# Minibinder variants against a Rhodophyta ADF-H domain-containing protein

Target, an ADF-H domain-containing protein from Rhodophyta: MASGIAIADKCVEAYKALSKREYGSIILKINDDMSEVGVDKCMPPSAGDLETEWKNLVSGLPENGCRYIISDFSWKETPTVTKSKIIMILWSAEYAPVRHRTVYAASKESVATKMAVQKSIQAVELEDIAYLAIKRDVTK

Starting binder: QRARILDVVPVPVRNLVFLAVEVDGRTHYVQFDLRRQAEKLARALRLARENRGREFEELIRELQ

In silico complex, binder last:
């Protein structure tokens, strides 16, 4: 039997929808008794300004909490060419309860493996996931 | 190597204990299944408490 915090089937379903571009990003949350990772929000694919939409997404993250974000992160390679890469972000707010930060960090690799995401980033403040910072990291 | 326990988080509903330990500025986050790894958890805690950071890192590397 697999050990660790359970990953709800809804998370896998949301990821499949993301991979089919039915969502642009999904946000996962560990529940209060820490038994399970579930789906917090699913965001539609980008329809407008990429940087503005990214800023709006990250502005909704908890100042005192943690989340996993799996995003089909998009950027313009040229004015007419848009590229994307599926990434995972551990949002681990500086002022989140230490027990939450510990559990999310320890579970990160299990979630990334279950969701088949190879690129992951950890963030403790909004500057770590500013649009241009992410774009720079994924286009190295 | 210096080791410091930052947090011990029991999750009883899953029979898990999560551990955060800092070794020479590197933070390690690990989980232990109490039904299978209670002795390894006890060893990990002892090594961290005794400032045996290299041995702690070797132990958790074997868990991966």

All structures and binding effects here are model predictions, and experiments might show otherwise.

## 1. R14E and L16V

In the starting binder, the initial reference, loop residue R14 hydrogen-bonded to the target's G4 backbone and touched A6 and S35. L16, on strand 2, lay against target G4 and I5.

Mutations: R14E, L16V | predicted binding: about unchanged relative to the reference.

The binder adopted a different pose. E14 formed a salt bridge with target R101, hydrogen-bonded to Q122 and touched V124, while V16 made no lasting contact. Neither mutation was kept.

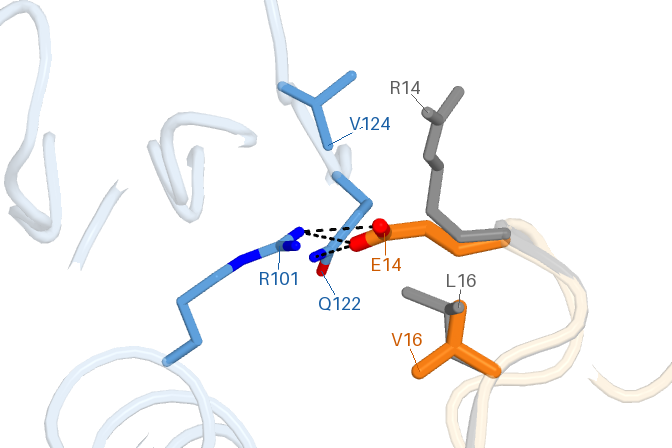
R14E and L16V near target R101, Q122 and V124, with the old binder overlaid on the new pose (old side chains gray, new orange, target blue). Dashes in these pictures mark polar contacts in a single prediction; the text counts only contacts that most of the models share.

## 2. V13M and F18Y

Loop residue V13 touched target S35, and F18, on strand 2, rested on target I5, V103 and A106. With V13M and F18Y introduced, predicted affinity fell sharply. No reliable pose emerged. Tyrosine's hydroxyl may suit that nonpolar patch poorly, though V13M could also be responsible.

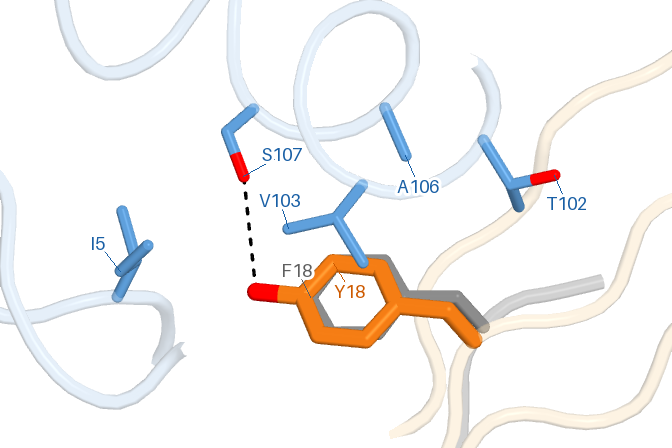
F18Y with target I5, T102, V103, A106 and S107.

## 3. L16M and L19K

L16 contacted target G4 and I5, while L19, also on strand 2, only grazed target T102. The modelled interaction suffered badly in the L16M/L19K variant. Its placement was uncertain, leaving the cause unresolved.

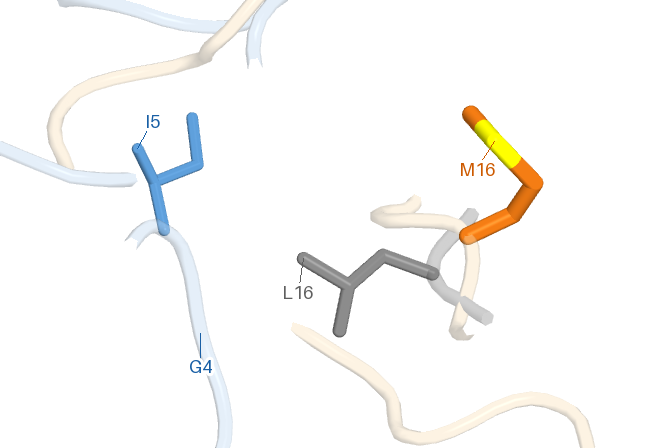
L16M, overlaid on the reference pose, with target G4 and I5.

## 4. R14Q

R14 bonded to the target's G4 backbone and lay against A6 and S35. With R14Q, the binder's predicted hold loosened. The pose was poorly defined, possibly because the shorter, neutral glutamine could not replace arginine's contacts in this setting.

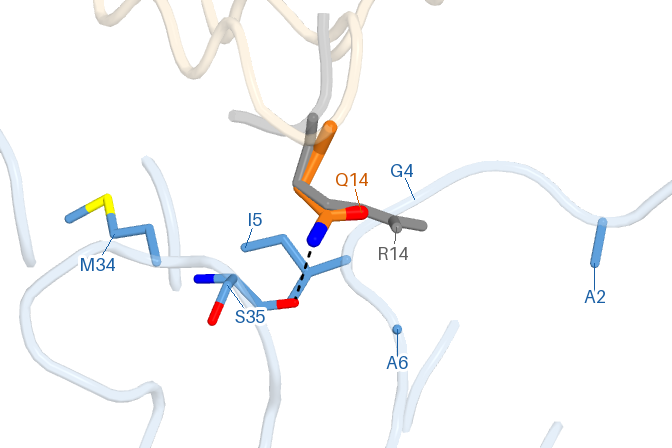
R14Q with target G4, A6, S35 and their neighbors.

## 5. R2E and R14K

R2, in a binder loop, had no stable target contact, whereas R14 reached target G4, A6 and S35.

Mutations: R2E, R14K | predicted binding: weakened relative to the reference.

E2 stayed off the target, and K14 retained only S35. Lysine preserved the charge, so arginine's hydrogen-bonding geometry may have mattered, although R2E was not tested separately.

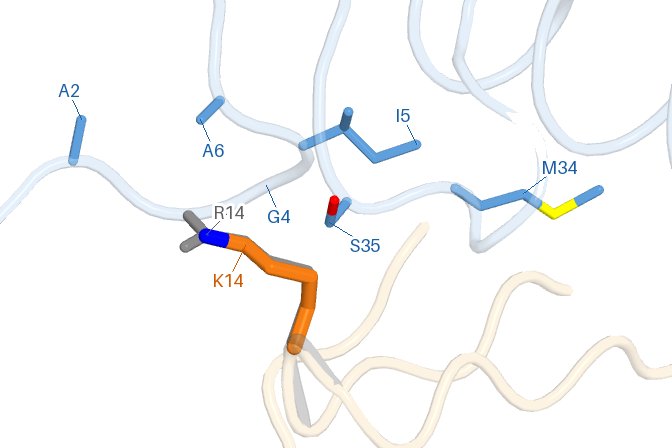
R14K with target G4, A6, S35 and their neighbors.

## 6. R14K and Y29E

R14 bonded to target G4, and Y29, on strand 3, covered target helix residues T102, A105 and A106. With R14K and Y29E introduced, computed affinity dropped steeply. No dependable pose was found. The loss exceeded that of the previous R14K variant, suggesting that a carboxylate suited this largely nonpolar surface poorly.

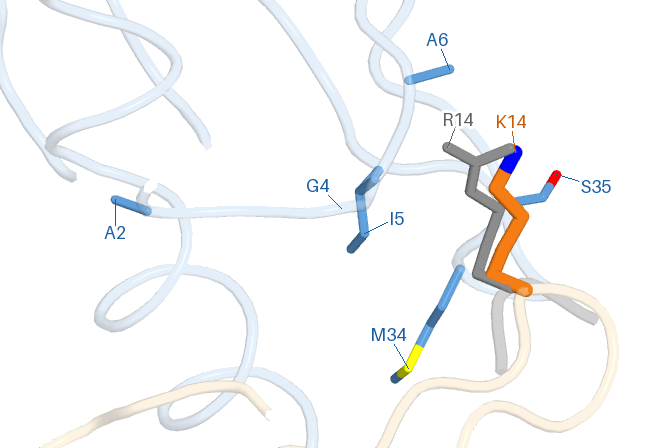
R14K with target G4, A6, M34, S35 and nearby residues.

## 7. R2D and V13P

R2 lay clear of the target, and V13 touched target S35. The predicted interaction suffered in the R2D/V13P variant. The binder could not be placed confidently. Proline may have distorted the loop, but both variants with an acidic residue at position 2 also lost ground.

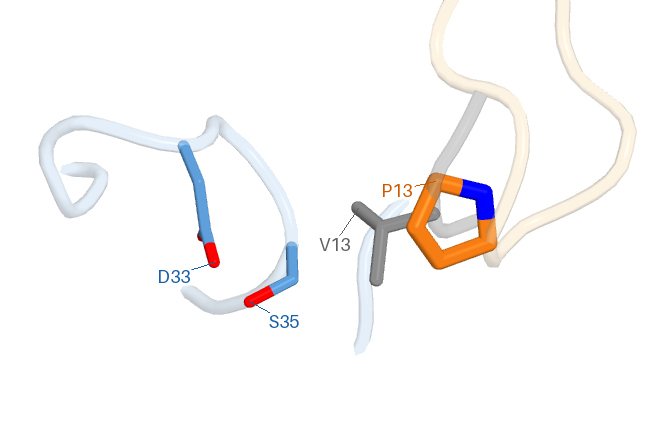
V13P with target D33 and S35.

## 8. R14Q and Q31G

R14 bonded to the target's G4 backbone, and Q31, on strand 3, to its A106 backbone. With R14Q and Q31G, the modelled hold tightened, and this variant became the reference.

Q14 hydrogen-bonded to the backbone of target A6, M34 and S35, while G31 skimmed target S3 and A106. Binder F18 gained contact with target G4, and binder R36 and the backbone of binder D33 bonded to target S3. Since R14Q alone had been unfavorable, Q31G appeared to make the difference, perhaps by clearing room for the target's N-terminal segment.

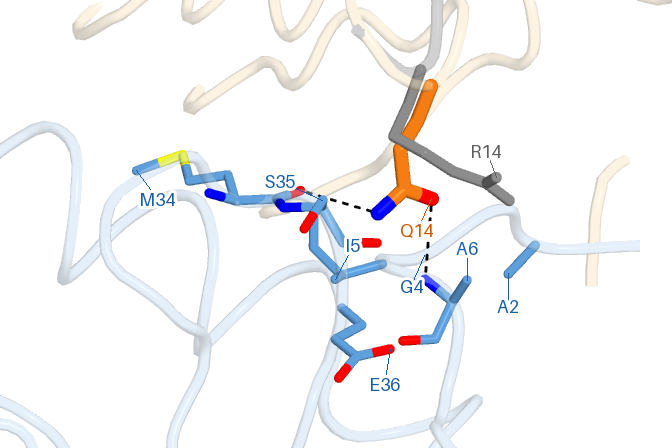
R14Q with target A6, M34, S35 and their neighbors.

## 9. Y29H and R36G

Y29 covered target T102, A105 and A106, and loop residue R36 hydrogen-bonded to target S3.

Mutations: Y29H, R36G | predicted binding: weakened relative to the reference.

H29 kept the same partners, but G36 made no contact, and binder D33 lost its backbone bond to S3. Poorer anchoring of S3 was a plausible cause, though the smaller ring may have contributed.

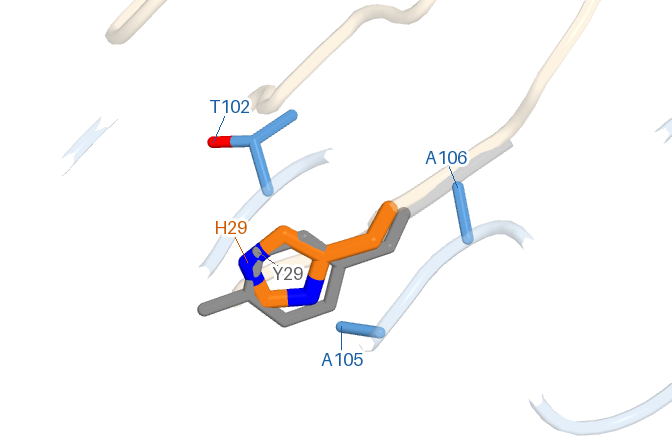
Y29H with target T102, A105 and A106.

## 10. L16G

L16 rested against target I5. With L16G introduced, predicted affinity fell sharply, and no reliable pose remained. Glycine removed a hydrophobic side chain and may also have made strand 2 too flexible.

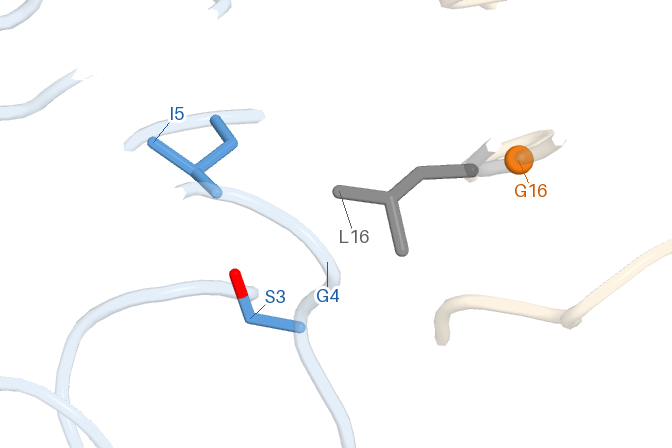
L16G with target S3, G4 and I5.

## 11. V13T

V13 sat against target S35. The modelled interaction benefited from V13T, which was carried into the reference.

T13 only brushed target D33, and binder Q14 lost its bonds to the target's A6 and S35 backbone, so the contacts did not explain the gain. A polar residue of valine's size may simply have suited this loop better.

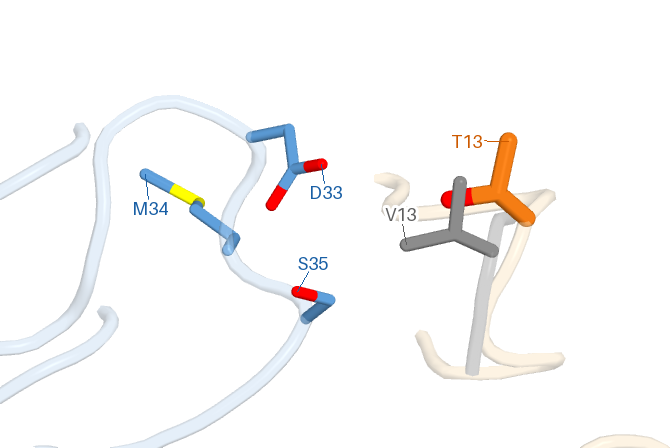
V13T with target D33, M34 and S35.

## 12. V11T and F18Y

V11, on strand 1, touched target M34, and F18 contacted target G4, I5, V103 and A106. With V11T and F18Y, the predicted hold loosened greatly. The pose was unresolved. Both mutations added hydroxyls at hydrophobic contacts, and this second large loss with F18Y cast suspicion on tyrosine without isolating it.

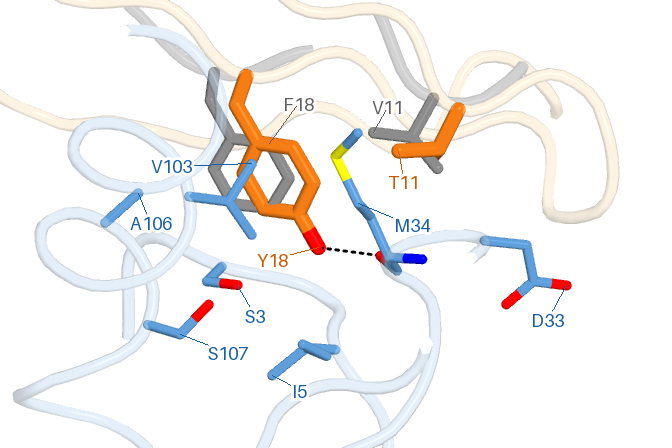
F18Y and V11T with target I5, M34, V103, A106 and nearby residues.

## 13. D7E and F32S

D7, on strand 1, touched target V98 and hydrogen-bonded to T102. F32, on strand 3, grazed target S3.

Mutations: D7E, F32S | predicted binding: greatly weakened relative to the reference.

E7 kept only V98, and S32 still grazed S3. Binder R36 lost its bond to S3, and binder L63 its backbone bond to target A2. Glutamate may have been too long for T102, while losing F32 may have unsettled the binder's fold.

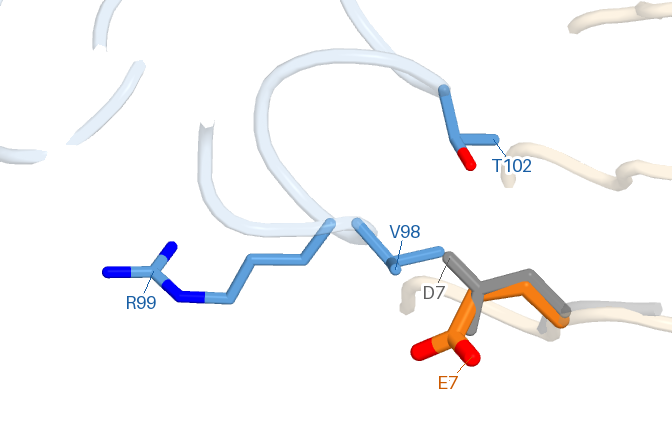
D7E with target V98, R99 and T102.

## 14. L47Y and L63M

L47, in helix 1, had no lasting target contact. L63, in helix 2, made backbone hydrogen bonds with target M1 and A2. With L47Y and L63M introduced, computed affinity rose, and both joined the reference.

M63 kept those bonds and added packing against A2, while Y47 remained off the interface. The flexible methionine may have fitted the target's N-terminus better, but an indirect effect of Y47 remained possible.

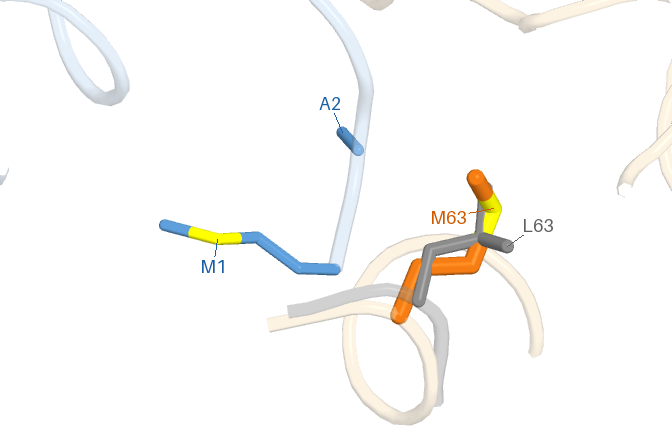
L63M with target M1 and A2.

## 15. D7F and F18L

D7 touched target V98 and bonded to T102, while F18 spanned target G4, I5, V103 and A106. The predicted interaction suffered severely in the D7F/F18L variant. No trustworthy pose resulted. Phenylalanine could not supply aspartate's hydrogen bond, and leucine offered less surface than the ring, so either could have been costly.

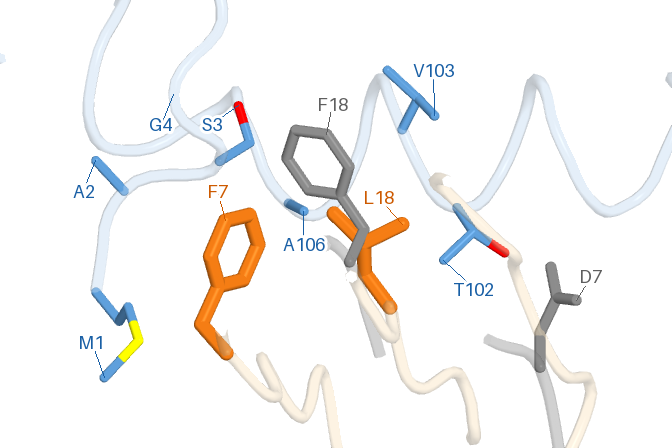
F18L and D7F with target G4, T102, V103, A106 and nearby residues.

## 16. D7R and Q14R

D7 contacted target V98 and T102, and Q14 now only rested on target S35. With D7R and Q14R, the modelled hold loosened drastically. Placement was uncertain. A positive charge near target R99 may have been unfavorable, and the restored R14 may no longer have fitted.

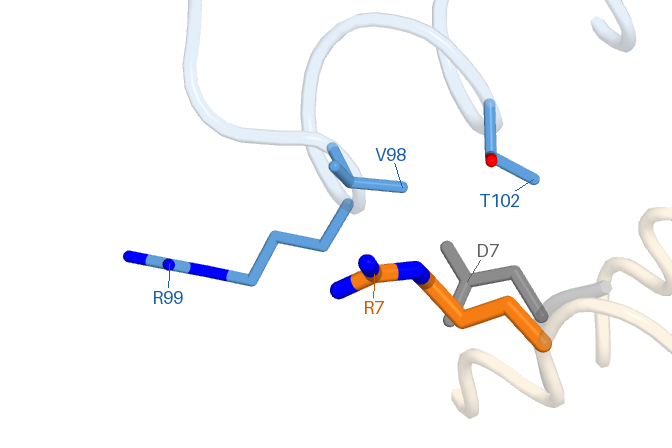
D7R, overlaid on the reference pose, with target V98, R99 and T102.

## 17. Y29M and D33T

Y29 lay on target T102, A105 and A106, and binder D33, on strand 3, bonded through its backbone to target S3.

Mutations: Y29M, D33T | predicted binding: much weaker than the reference.

No clear pose emerged. Methionine lacked a flat ring to lay on the helix, and threonine could have shifted the backbone beside S3. Their effects could not be separated.

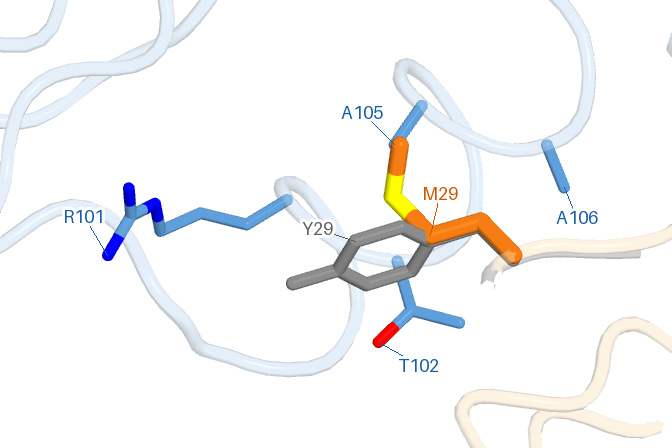
Y29M, overlaid on the reference pose, with target R101, T102, A105 and A106.

## 18. D7M and L16I

D7 touched target V98 and bonded to T102, and L16 contacted target I5. With D7M and L16I introduced, predicted affinity fell steeply, without a dependable pose. Loss of the T102 bond was a plausible cause, though isoleucine's different branching may also have mattered.

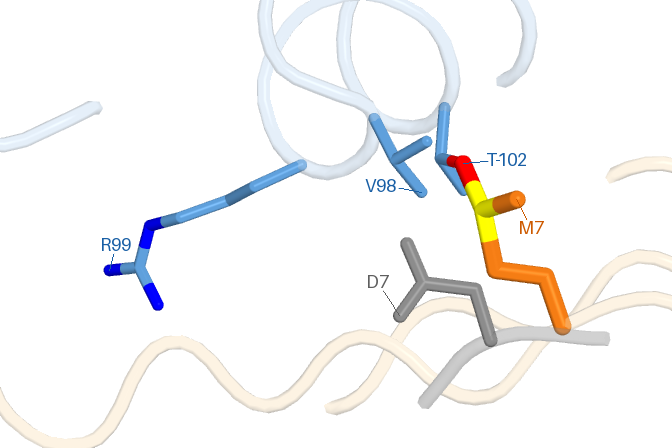
D7M with target V98, R99 and T102.

## Final design and the target's preferences

The best design was variant 14, carrying V13T, R14Q, Q31G, L47Y and L63M. Its interface was confidently modelled, and its predicted binding was far better than the starting binder's.

Final binder: QRARILDVVPVPTQNLVFLAVEVDGRTHYVGFDLRRQAEKLARALRYARENRGREFEELIREMQ

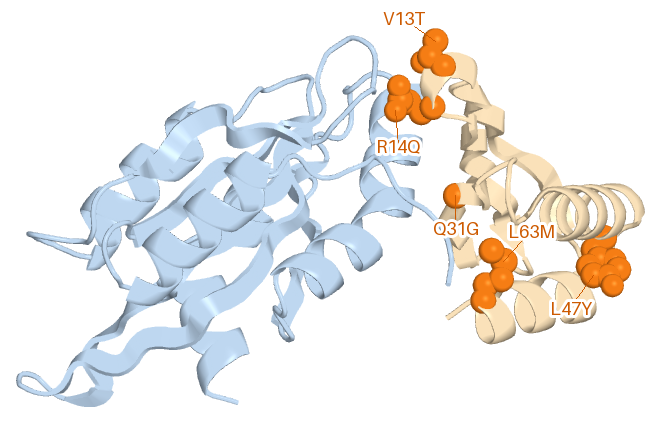
The final complex, with the target pale blue, the binder pale orange and the mutated side chains as orange spheres.

The predictions favored hydrophobic strand residues over the target's helix and adjacent loops: binder V9 on R99, T102 and V103, V11 on M34, L16 on I5, F18 on G4, I5, V103 and A106, and Y29 on T102, A105 and A106. Beside these, they favored the short, acidic D7 bonding to target T102.

They also favored a hydrogen-bonded seat for the target's N-terminus. The backbones of binder G31 and D33 held target S3, as did R36 and Q37, while Q37 and M63 engaged target M1 and M63 also held A2. Glycine at 31 appeared to leave room for this. In the binder loop, threonine was preferred at 13, and glutamine at 14 was favorable only alongside G31.

The predictions argued against glycine at 16 and, less conclusively because those mutations came in pairs, against replacing D7, F18, Y29, F32 or R36.